Designing an antibody Fv against a bacterial polymerase beta nucleotidyltransferase domain-containing protein

The target sequence is: MESLITKEKIQEIADKIAKAYKPKKIILFGSWAWGKPNKNSDADLFIIKDENKSQIEMMREVDRILCDRDIPVDILVYKPEQLEKRKTLGDPFILKIINSGKVLYEY

The starting Fv, numbered sequentially along each chain, is: VH: QVQLQQPGAELVKPGASVKLSCKASGYTDDIFLINWVKQRPGQGLEWIGNIDTDVFRTHYNEKFKNKATLTVDTSSSTAYMQLSSLTSDDSAVYYCANVLSGFSYWGQGTLVTVSA VL: DIVMTQAAPSVPVTPGESVSISCRSSKSLEEYFGIILLYWFLQRPGQSPQLLIYRVSDRFSGVPDRFSGSGSGTAFTLRISRVEAEDVGVYYCLQESASSSTFGAGTKLELK

Computed backbone of the complex, before any changes:
């Protein structure tokens, strides 16, 4: 039985991350932001956090904060400098997230 | 200098699988998106898919989603494409490439020949 | 899915002539902060493709200024002024999006 994913549940997850992790920004991307989500679609979250940790460590910390989640969520965490590098290099994935994603939280 | 190194040729039998390698060497800080491209003899270029080597996200051309599997080994800076259930239609040169705004790195291609 | 069409499979030219190669997309290409990820490649016989133009009109390092790109929406053009013998080969357009990329079928530039 699939979990019922709603925009309200997605926003609740973003608010939980914002409270516990205090990132600079959380952006919803993927089908829930710019497509037609279906019952198999994950909620895709892009998080900007300025922290002296590896990308893997930052992703693990967000994953721990969401350990009790009842919907599927994919997490990407970038430092501001990593984001700027990807934008400069013209990464089409990152460009679409920043251009067309839905901001759920901004510090 | 960034280089993408591919073996020159692979001879395989129908029905088998092959795993093609693409090793990045040199200054690779900007090498995070590896594309794979097919070219049959005398034919045009066909995009197979890509893999992001930082977060391991893959995207596939729908035509190839049941034919190709993209992986990466970050410890060896090597991207891989496995082609399964080979037929004569799979005989082609396969390139790996990193193409970004202002950068273009192409391997020399691996010629895959599927022959009984 | 976006289809990229290069209507002319080949274009015969005389050295010194100027030519244009067309590439059309089935949908308007997405624009990110004023940027369209549209590329032109040349593949000479026996070689890997080489980048000529990125972002519709930006020349790659070392590419002569007789190559220029233009276009928007669904229609894109590579212009080669004063064609030289070294320009012979197959020209491909490529569109790149967040989840996929699509090549045109190629246009072969041949000396008459």
């Amino acid at each position: 039985m699939e979990s019922l994913i709603t925009k309200e549940k997605i926003q609740e997850i973003a608010d939980k991350i914002a409270k516990a992790y205090k990132p600079k920004k959380i952006i919803l991307f993927g089908s829930w932001a710019w497509g037609k989500p279906n019952k198999n679609s994950d909620a895709d979250l892009f998080i900007i956090k300025d922290e002296n940790k590896s990308q893997i460590e930052m992703m693990r910390e967000v994953d721990r904060i969401l350990c009790d989640r009842d919907i599927p969520v994919d997490i990407l965490v970038y430092k501001p400098e990593q984001l700027e590098k990807r934008k400069t290099l013209g990464d089409p994935f990152i460009l679409k997230i920043i251009n067309s994603g839905k901001v759920l939280y901004e510090y | 200098q960034v280089q993408l190194q591919q073996p020159g040729a692979e001879l395989v039998k129908p029905g088998a699988s092959v795993k093609l390698s693409c090793k990045a060497s040199g200054y690779t800080d900007d090498i995070f998106l590896i594309n794979w491209v097919k070219q049959r003899p005398g034919q045009g270029l066909e995009w197979i898919g890509n893999i992001d080597t930082d977060v391991f996200r893959t995207h596939y051309n729908e035509k190839f989603k049941n034919k190709a599997t993209l992986t990466v080994d970050t410890s060896s800076s090597t991207a891989y494409m496995q082609l399964s259930s080979l037929t004569s239609d799979d005989s082609a040169v396969y390139y790996c490439a990193n193409v970004l705004s202002g950068f273009s790195y192409w391997g020399q291609g691996t010629l895959v020949t599927v022959s009984a | 899915d976006i289809v990229m069409t290069q209507a002319a499979p080949s274009v015969p030219v005389t050295p010194g002539e100027s030519v244009s190669i067309s590439c059309r997309s089935s949908k308007s290409l997405e624009e990110y902060f004023g940027i369209i990820l549209l590329y032109w490649f040349l593949q000479r016989p026996g070689q890997s493709p080489q980048l000529l133009i990125y972002r519709v009109s930006d020349r790659f390092s070392g590419v002569p200024d007789r190559f220029s790109g233009s276009g928007s929406g669904t229609a894109f053009t590579l212009r080669i002024s004063r064609v030289e013998a070294e320009d012979v080969g197959v020209y491909y357009c490529l569109q790149e999006s967040a989840s996929s990329s699509t090549f045109g079928a190629g246009t072969k530039l041949e000396l008459k």

All structures and binding outcomes described here are computed, not measured.

Trial 1 is heavy-chain L100G with light-chain E30D + Y32F + S97R, and the predicted complex is less stable. Glycine at heavy-chain 100, in CDR-H3, gives up most of the hydrophobic contact with target Leu89. In CDR-L1, the shorter Asp30 loses the salt bridge that Glu30 makes to target Lys96. Light-chain Phe32 keeps the tyrosine's contacts with target Leu95, Lys96 and Asn99, and light-chain 97 stays peripheral. The lost packing and charge pair are the likelier costs.

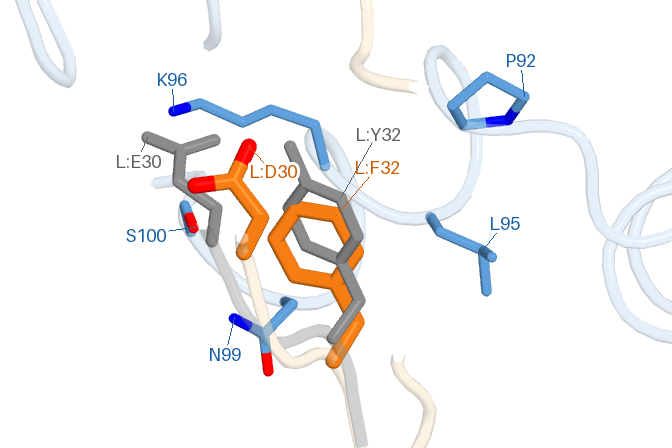
Light-chain Y32F + E30D near target Leu95, Lys96 and Asn99, with old side chains in gray, new ones in orange and target residues in blue. The close-ups each come from a single predicted structure, whose polar contacts are dashed; a bond that most other predictions lack is treated as absent in the text.

In trial 2, heavy-chain F32E + D54Y + S101N with light-chain E96M is predicted to help binding. Heavy-chain Glu32, in CDR-H1, still lies against target Arg86 and Leu89 and adds a salt bridge to Lys85, a sensible match for this basic helix. Heavy-chain Tyr54, in CDR-H2, trades a salt bridge with target Arg86 for packing against Gln55, Tyr78 and Gln82. Heavy-chain Asn101 keeps the backbone hydrogen bond to target Leu89 and adds packing there, while light-chain Met96 touches target Pro92 as the glutamate did. No single substitution can take the credit, and all four are carried forward.

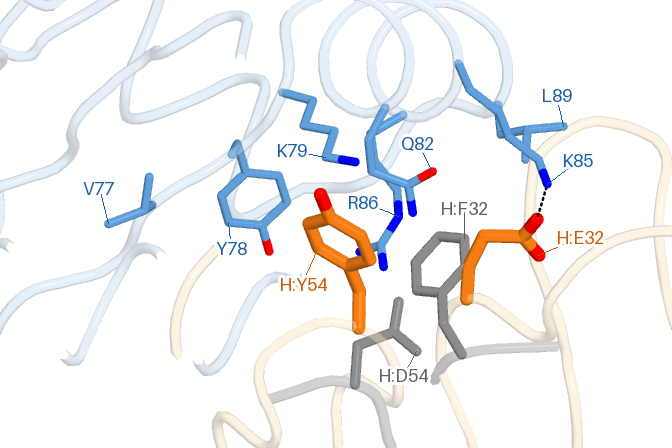
Heavy-chain F32E + D54Y beside target Tyr78, Gln82, Lys85, Arg86 and Leu89.

Trial 3, heavy-chain L33Y + V55M, worsens predicted binding. Tyr33 only grazes target Arg86, Asp91 and Pro92, so its bulk buys little. Met55 keeps the valine's contacts with target Leu76 and Tyr78 but loses Gln55. A new salt bridge from heavy-chain Arg57 to target Asp74 does not make up the difference.

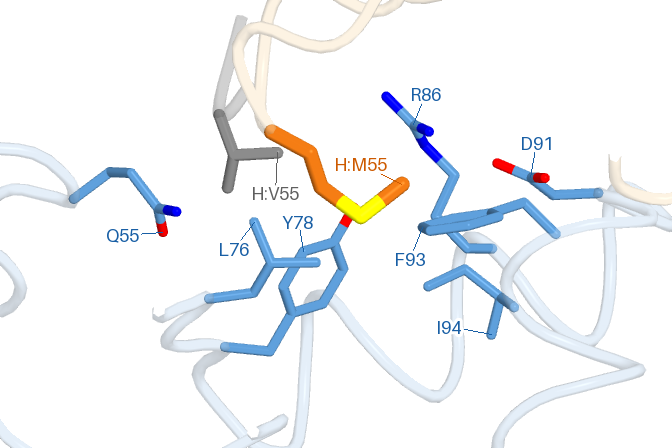
Heavy-chain V55M near target Gln55, Leu76 and Tyr78.

The likely effect of trial 4, heavy-chain E32D with light-chain S97G, is that binding gets neither stronger nor weaker. Heavy-chain Asp32 forms salt bridges with target Lys85 and Arg86 and still touches Leu89, suggesting that either acid can serve here. Light-chain 97 remains marginal to target Pro92. Neither substitution is kept.

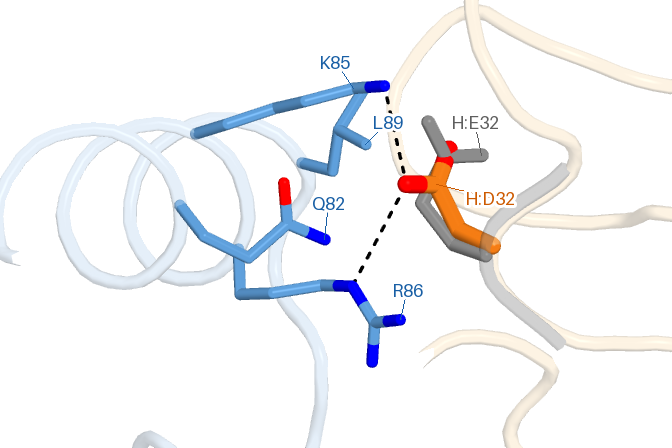
Heavy-chain E32D facing target Lys85, Arg86 and Leu89.

Given heavy-chain D52E with light-chain Y32W, trial 5 is expected to fall short of the best design so far. Heavy-chain Glu52 reaches target Phe93 but loses the aspartate's hydrogen bond to Tyr78 and salt bridge to Arg86, while staying near the like-charged Asp91. Light-chain Trp32 keeps the tyrosine's contacts and adds target Pro92. This points to heavy-chain 52, where the repulsion persists without its compensating bonds.

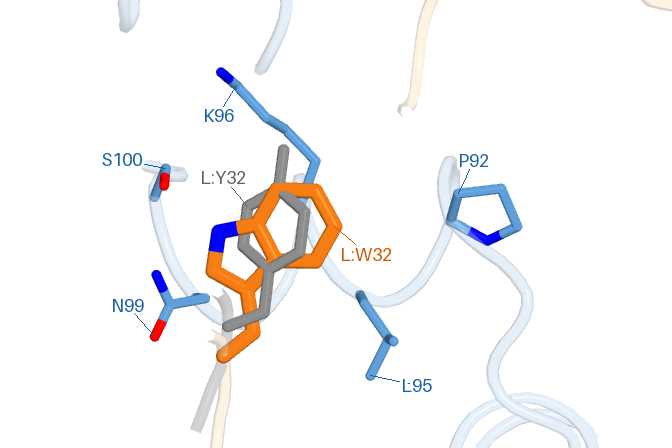
Light-chain Y32W against target Pro92, Leu95, Lys96 and Asn99.

Trial 6, heavy-chain N101R with light-chain Y32I + F33D + A98D, is predicted to bind less strongly than the best design so far. Light-chain Ile32 touches target Pro92 and Leu95 but lets go of Lys96 and Asn99. Light-chain Asp33 largely abandons the phenylalanine's contacts with target Leu95, Ile98 and Asn99. Heavy-chain Arg101 keeps its backbone hydrogen bond but shifts its packing from target Leu89 to Gly90. Light-chain Asp98 gains a salt bridge to target Lys96, apparently too little to offset stripping the aromatic cover from this helix.

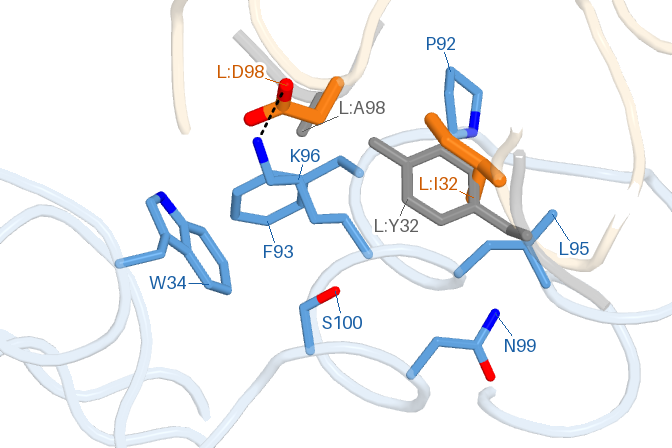
Light-chain Y32I + A98D around target Pro92, Leu95, Lys96 and Asn99.

Following heavy-chain F103I with light-chain L37I in trial 7, the modelled complex is more stable. Heavy-chain Ile103 meets target Leu89 as the phenylalanine did, and light-chain Ile37 moves from target Pro92 to the loop residue Gly90. Heavy-chain Leu100 gains contact with target Asp91, while heavy-chain Asp29 loses a salt bridge to Lys85. The branched side chains may fit this turn more snugly, but the contacts do not clearly explain the gain. Both substitutions are carried forward.

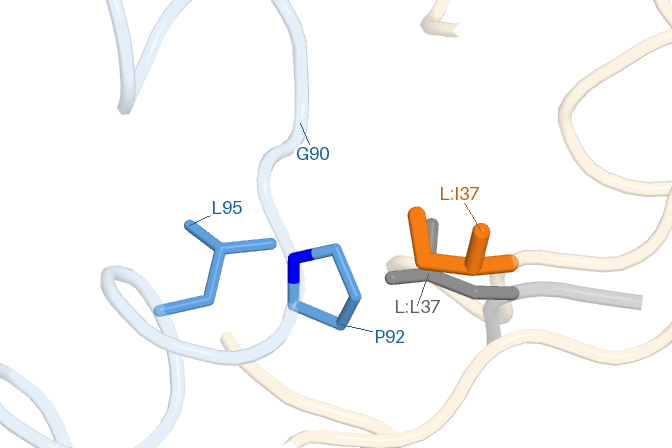
Light-chain L37I beside target Gly90, Pro92 and Leu95.

In trial 8, heavy-chain Y54R + R57V is predicted to be neutral for binding. Arg54 keeps target Gln55, loses the tyrosine's contacts with Tyr78, Lys79 and Gln82, and sits near the like-charged Lys85. Val57 retains target Phe93 and exchanges Phe29 for Leu76. A salt bridge gained between heavy-chain Glu32 and target Arg86 may help balance the losses. The pair is not kept.

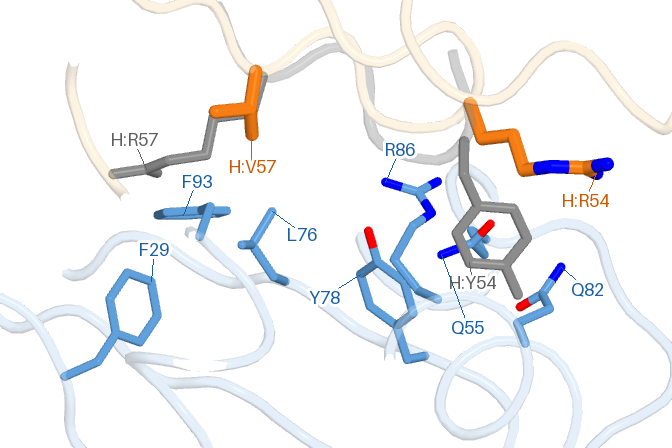
Heavy-chain Y54R + R57V near target Phe29, Gln55, Leu76, Tyr78 and Phe93.

Trial 9, heavy-chain D29F + L33F, leaves predicted binding worse. Phe29 makes no lasting contact, whereas the aspartate had a backbone hydrogen bond to target Lys85. Phe33 presses against target Asp91, a poor partner for a nonpolar ring, and heavy-chain Leu100 loses its own contact there. As in trial 3, an aromatic at heavy-chain 33 accompanies a decline, though neither trial isolates it.

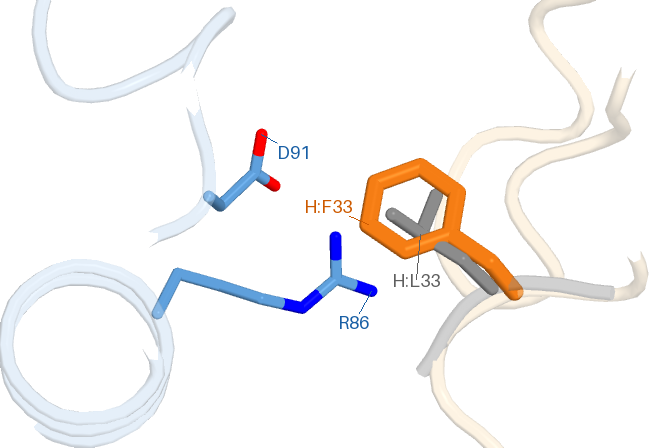
Heavy-chain L33F next to target Arg86 and Asp91.

With heavy-chain F56W and light-chain Y32K in trial 10, binding is likely to get weaker. Heavy-chain Trp56 makes firmer contact with target Ile56, but light-chain Lys32 leaves target Leu95, Lys96 and Asn99 and merely brushes Ser100. The salt bridge from light-chain Glu30 to target Lys96 also goes, as do light-chain contacts with target Ile98 and Gly90. A positive charge near target Lys96, in place of a broad ring, plausibly loosens the whole loop.

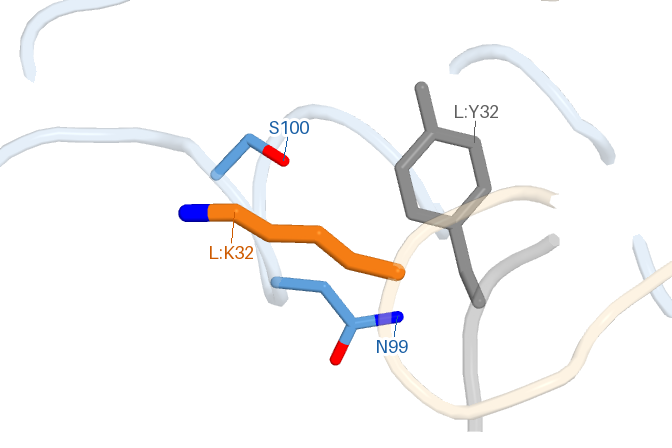
Light-chain Y32K near target Asn99 and Ser100, with the old binder laid onto the new pose.

Trial 11, heavy-chain E32F + Y54D + N101S with light-chain M96E, is expected to fall below the best design so far. It reverses trial 2 on the newer background. Heavy-chain Phe32 preserves packing but loses the salt bridge to target Lys85. Heavy-chain Asp54 regains target Arg86 at the expense of Gln55, Tyr78, Lys79 and Gln82, and heavy-chain Ser101 holds target Leu89 less extensively. Light-chain Glu96 restores contact with target Pro92. The result supports the trial 2 substitutions as a group.

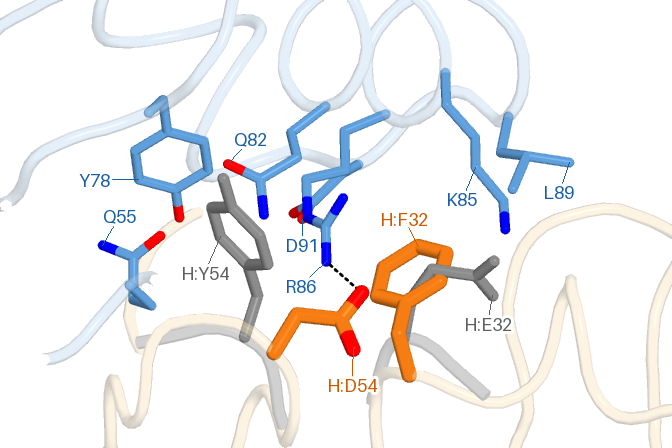
Heavy-chain Y54D + E32F near target Gln55, Tyr78, Lys85, Arg86 and Leu89.

Trial 12, heavy-chain E32Y + V55L with light-chain F33W + A98N, is predicted to bind far less strongly. Heavy-chain Tyr32 loses the salt bridge to target Lys85, and heavy-chain Leu55, like methionine before it, loses target Gln55. Light-chain Trp33 gives up target Asn99, and light-chain Asn98 gives up Phe93. Hydrogen bonds from heavy-chain Asp52 and Tyr54 to target Tyr78 and Lys79 also disappear. Every replacement is larger, so crowding may disturb several parts of the interface at once.

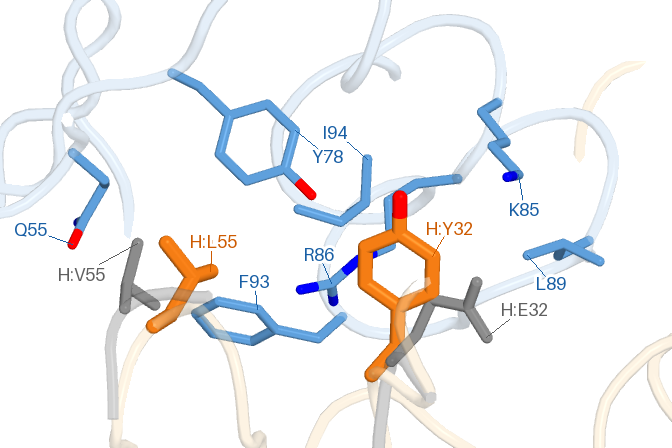
Heavy-chain E32Y + V55L near target Gln55, Tyr78, Lys85, Arg86 and Leu89.

Following heavy-chain Y54W + R57A in trial 13, the predicted complex is much less stable. Trp54 lies against target Tyr78, Gln82 and Arg86 but loses Gln55 and the hydrogen bond to the Lys79 backbone. Ala57 has no stable contact, leaving target Phe29 and Phe93 without the arginine's packing. Since valine still reached Phe93 in trial 8, heavy-chain 57 may need enough bulk to cover that ring, although the tryptophan could share the blame.

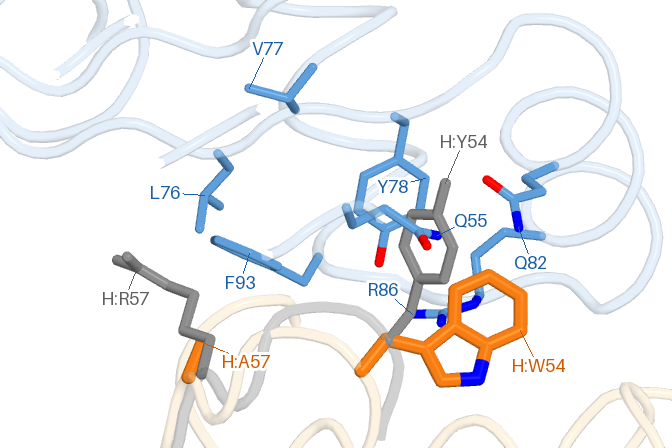
Heavy-chain Y54W + R57A near target Gln55, Tyr78, Gln82, Arg86 and Phe93.

In trial 14, heavy-chain D52Y + Y54R is predicted to help binding. Tyr52 turns a like-charge encounter with target Asp91 into a hydrogen bond and stacks up against Phe93. Heavy-chain Glu32 leaves target Lys85 and takes over the former role of heavy-chain Asp52, bonding to target Tyr78 and Arg86. Arg54 only skims target Gln55 and Ile56 and brought no net gain in trial 8, so Tyr52 is the likelier source of the improvement. Both are carried forward.

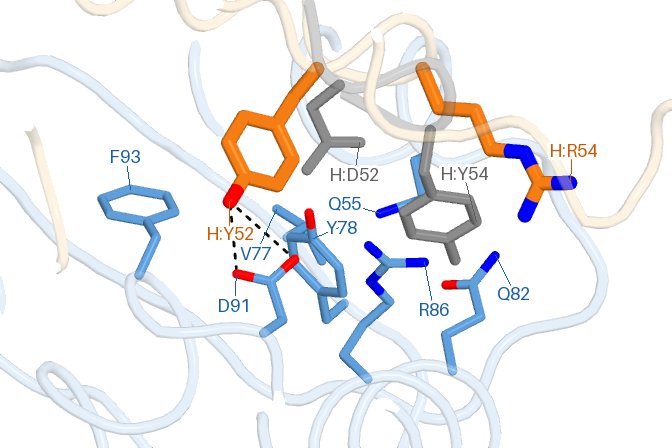
Heavy-chain D52Y + Y54R near target Gln55, Tyr78, Arg86, Asp91 and Phe93.

Trial 15, heavy-chain F56L with light-chain E31D, holds predicted binding about steady. Heavy-chain Leu56 covers target Ile56 as phenylalanine did, and light-chain Asp31 loses only a glancing contact with target Asn99. Light-chain Glu30 and Tyr32 lose their hold on target Lys96, and Tyr32 also leaves Leu95, perhaps offset by new contacts from light-chain Ile37 and Met96 to target Pro92. Neither substitution is kept.

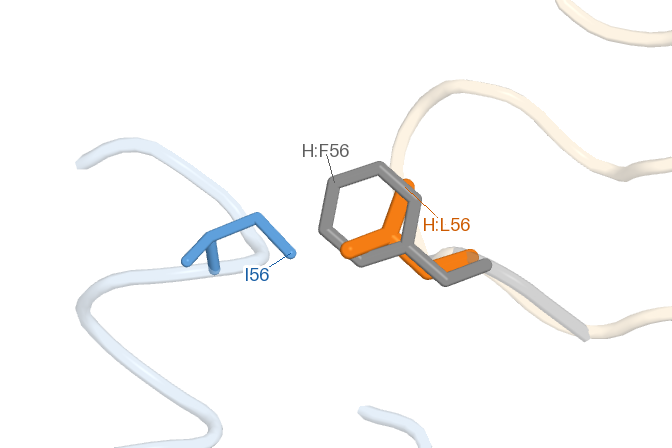
Heavy-chain F56L beside target Ile56.

The best design overall comes from trial 14 and carries heavy-chain F32E + D52Y + D54R + S101N + F103I with light-chain L37I + E96M. It is predicted to bind far better than the start, with a confidently modelled interface.

Its sequence is: VH: QVQLQQPGAELVKPGASVKLSCKASGYTDDIELINWVKQRPGQGLEWIGNIYTRVFRTHYNEKFKNKATLTVDTSSSTAYMQLSSLTSDDSAVYYCANVLNGISYWGQGTLVTVSA VL: DIVMTQAAPSVPVTPGESVSISCRSSKSLEEYFGIIILYWFLQRPGQSPQLLIYRVSDRFSGVPDRFSGSGSGTAFTLRISRVEAEDVGVYYCLQMSASSSTFGAGTKLELK

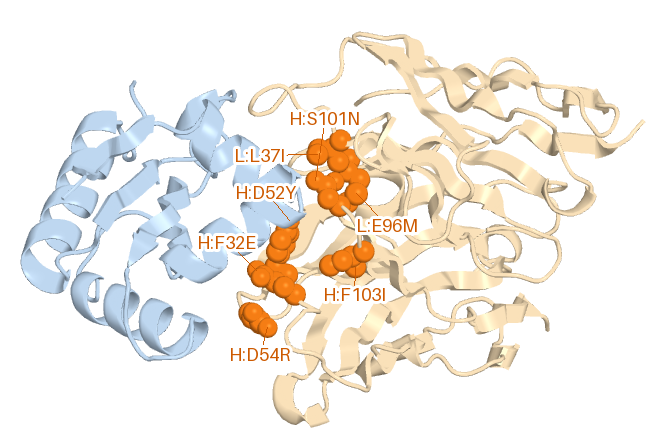
The whole final complex, with the target in pale blue, the binder in pale orange and side chains that differ from the start as orange spheres.

Because every trial combines substitutions, the preferences at single positions are inferences. On the heavy chain, the predictions favor an acid at 32 facing target Lys85 and Arg86, and tyrosine at 52, where it meets target Asp91 and Phe93 without repulsion. They favor a compact valine at 55 against target Gln55, Leu76 and Tyr78, and a hydrophobic residue at 56 over target Ile56. Position 57 appears to need enough side chain to reach target Phe93, and in the final model its arginine also pairs with target Asp44 and Asp74. Target Leu89 is best enclosed by heavy-chain Leu100, Asn101 and Ile103, with the backbone hydrogen bond from 101 intact.

On the light chain, the predictions favor Tyr32 and Phe33 across the target helix bearing Leu95, Lys96 and Asn99, with Glu30 reaching Lys96, Ile37 at the Gly90 turn and a small residue at 98. They argue against charges in place of those light-chain aromatics, against aromatics at heavy-chain 32 or 33, against enlarging heavy-chain 55, and against trimming heavy-chain 57 or 100 to a minimal side chain.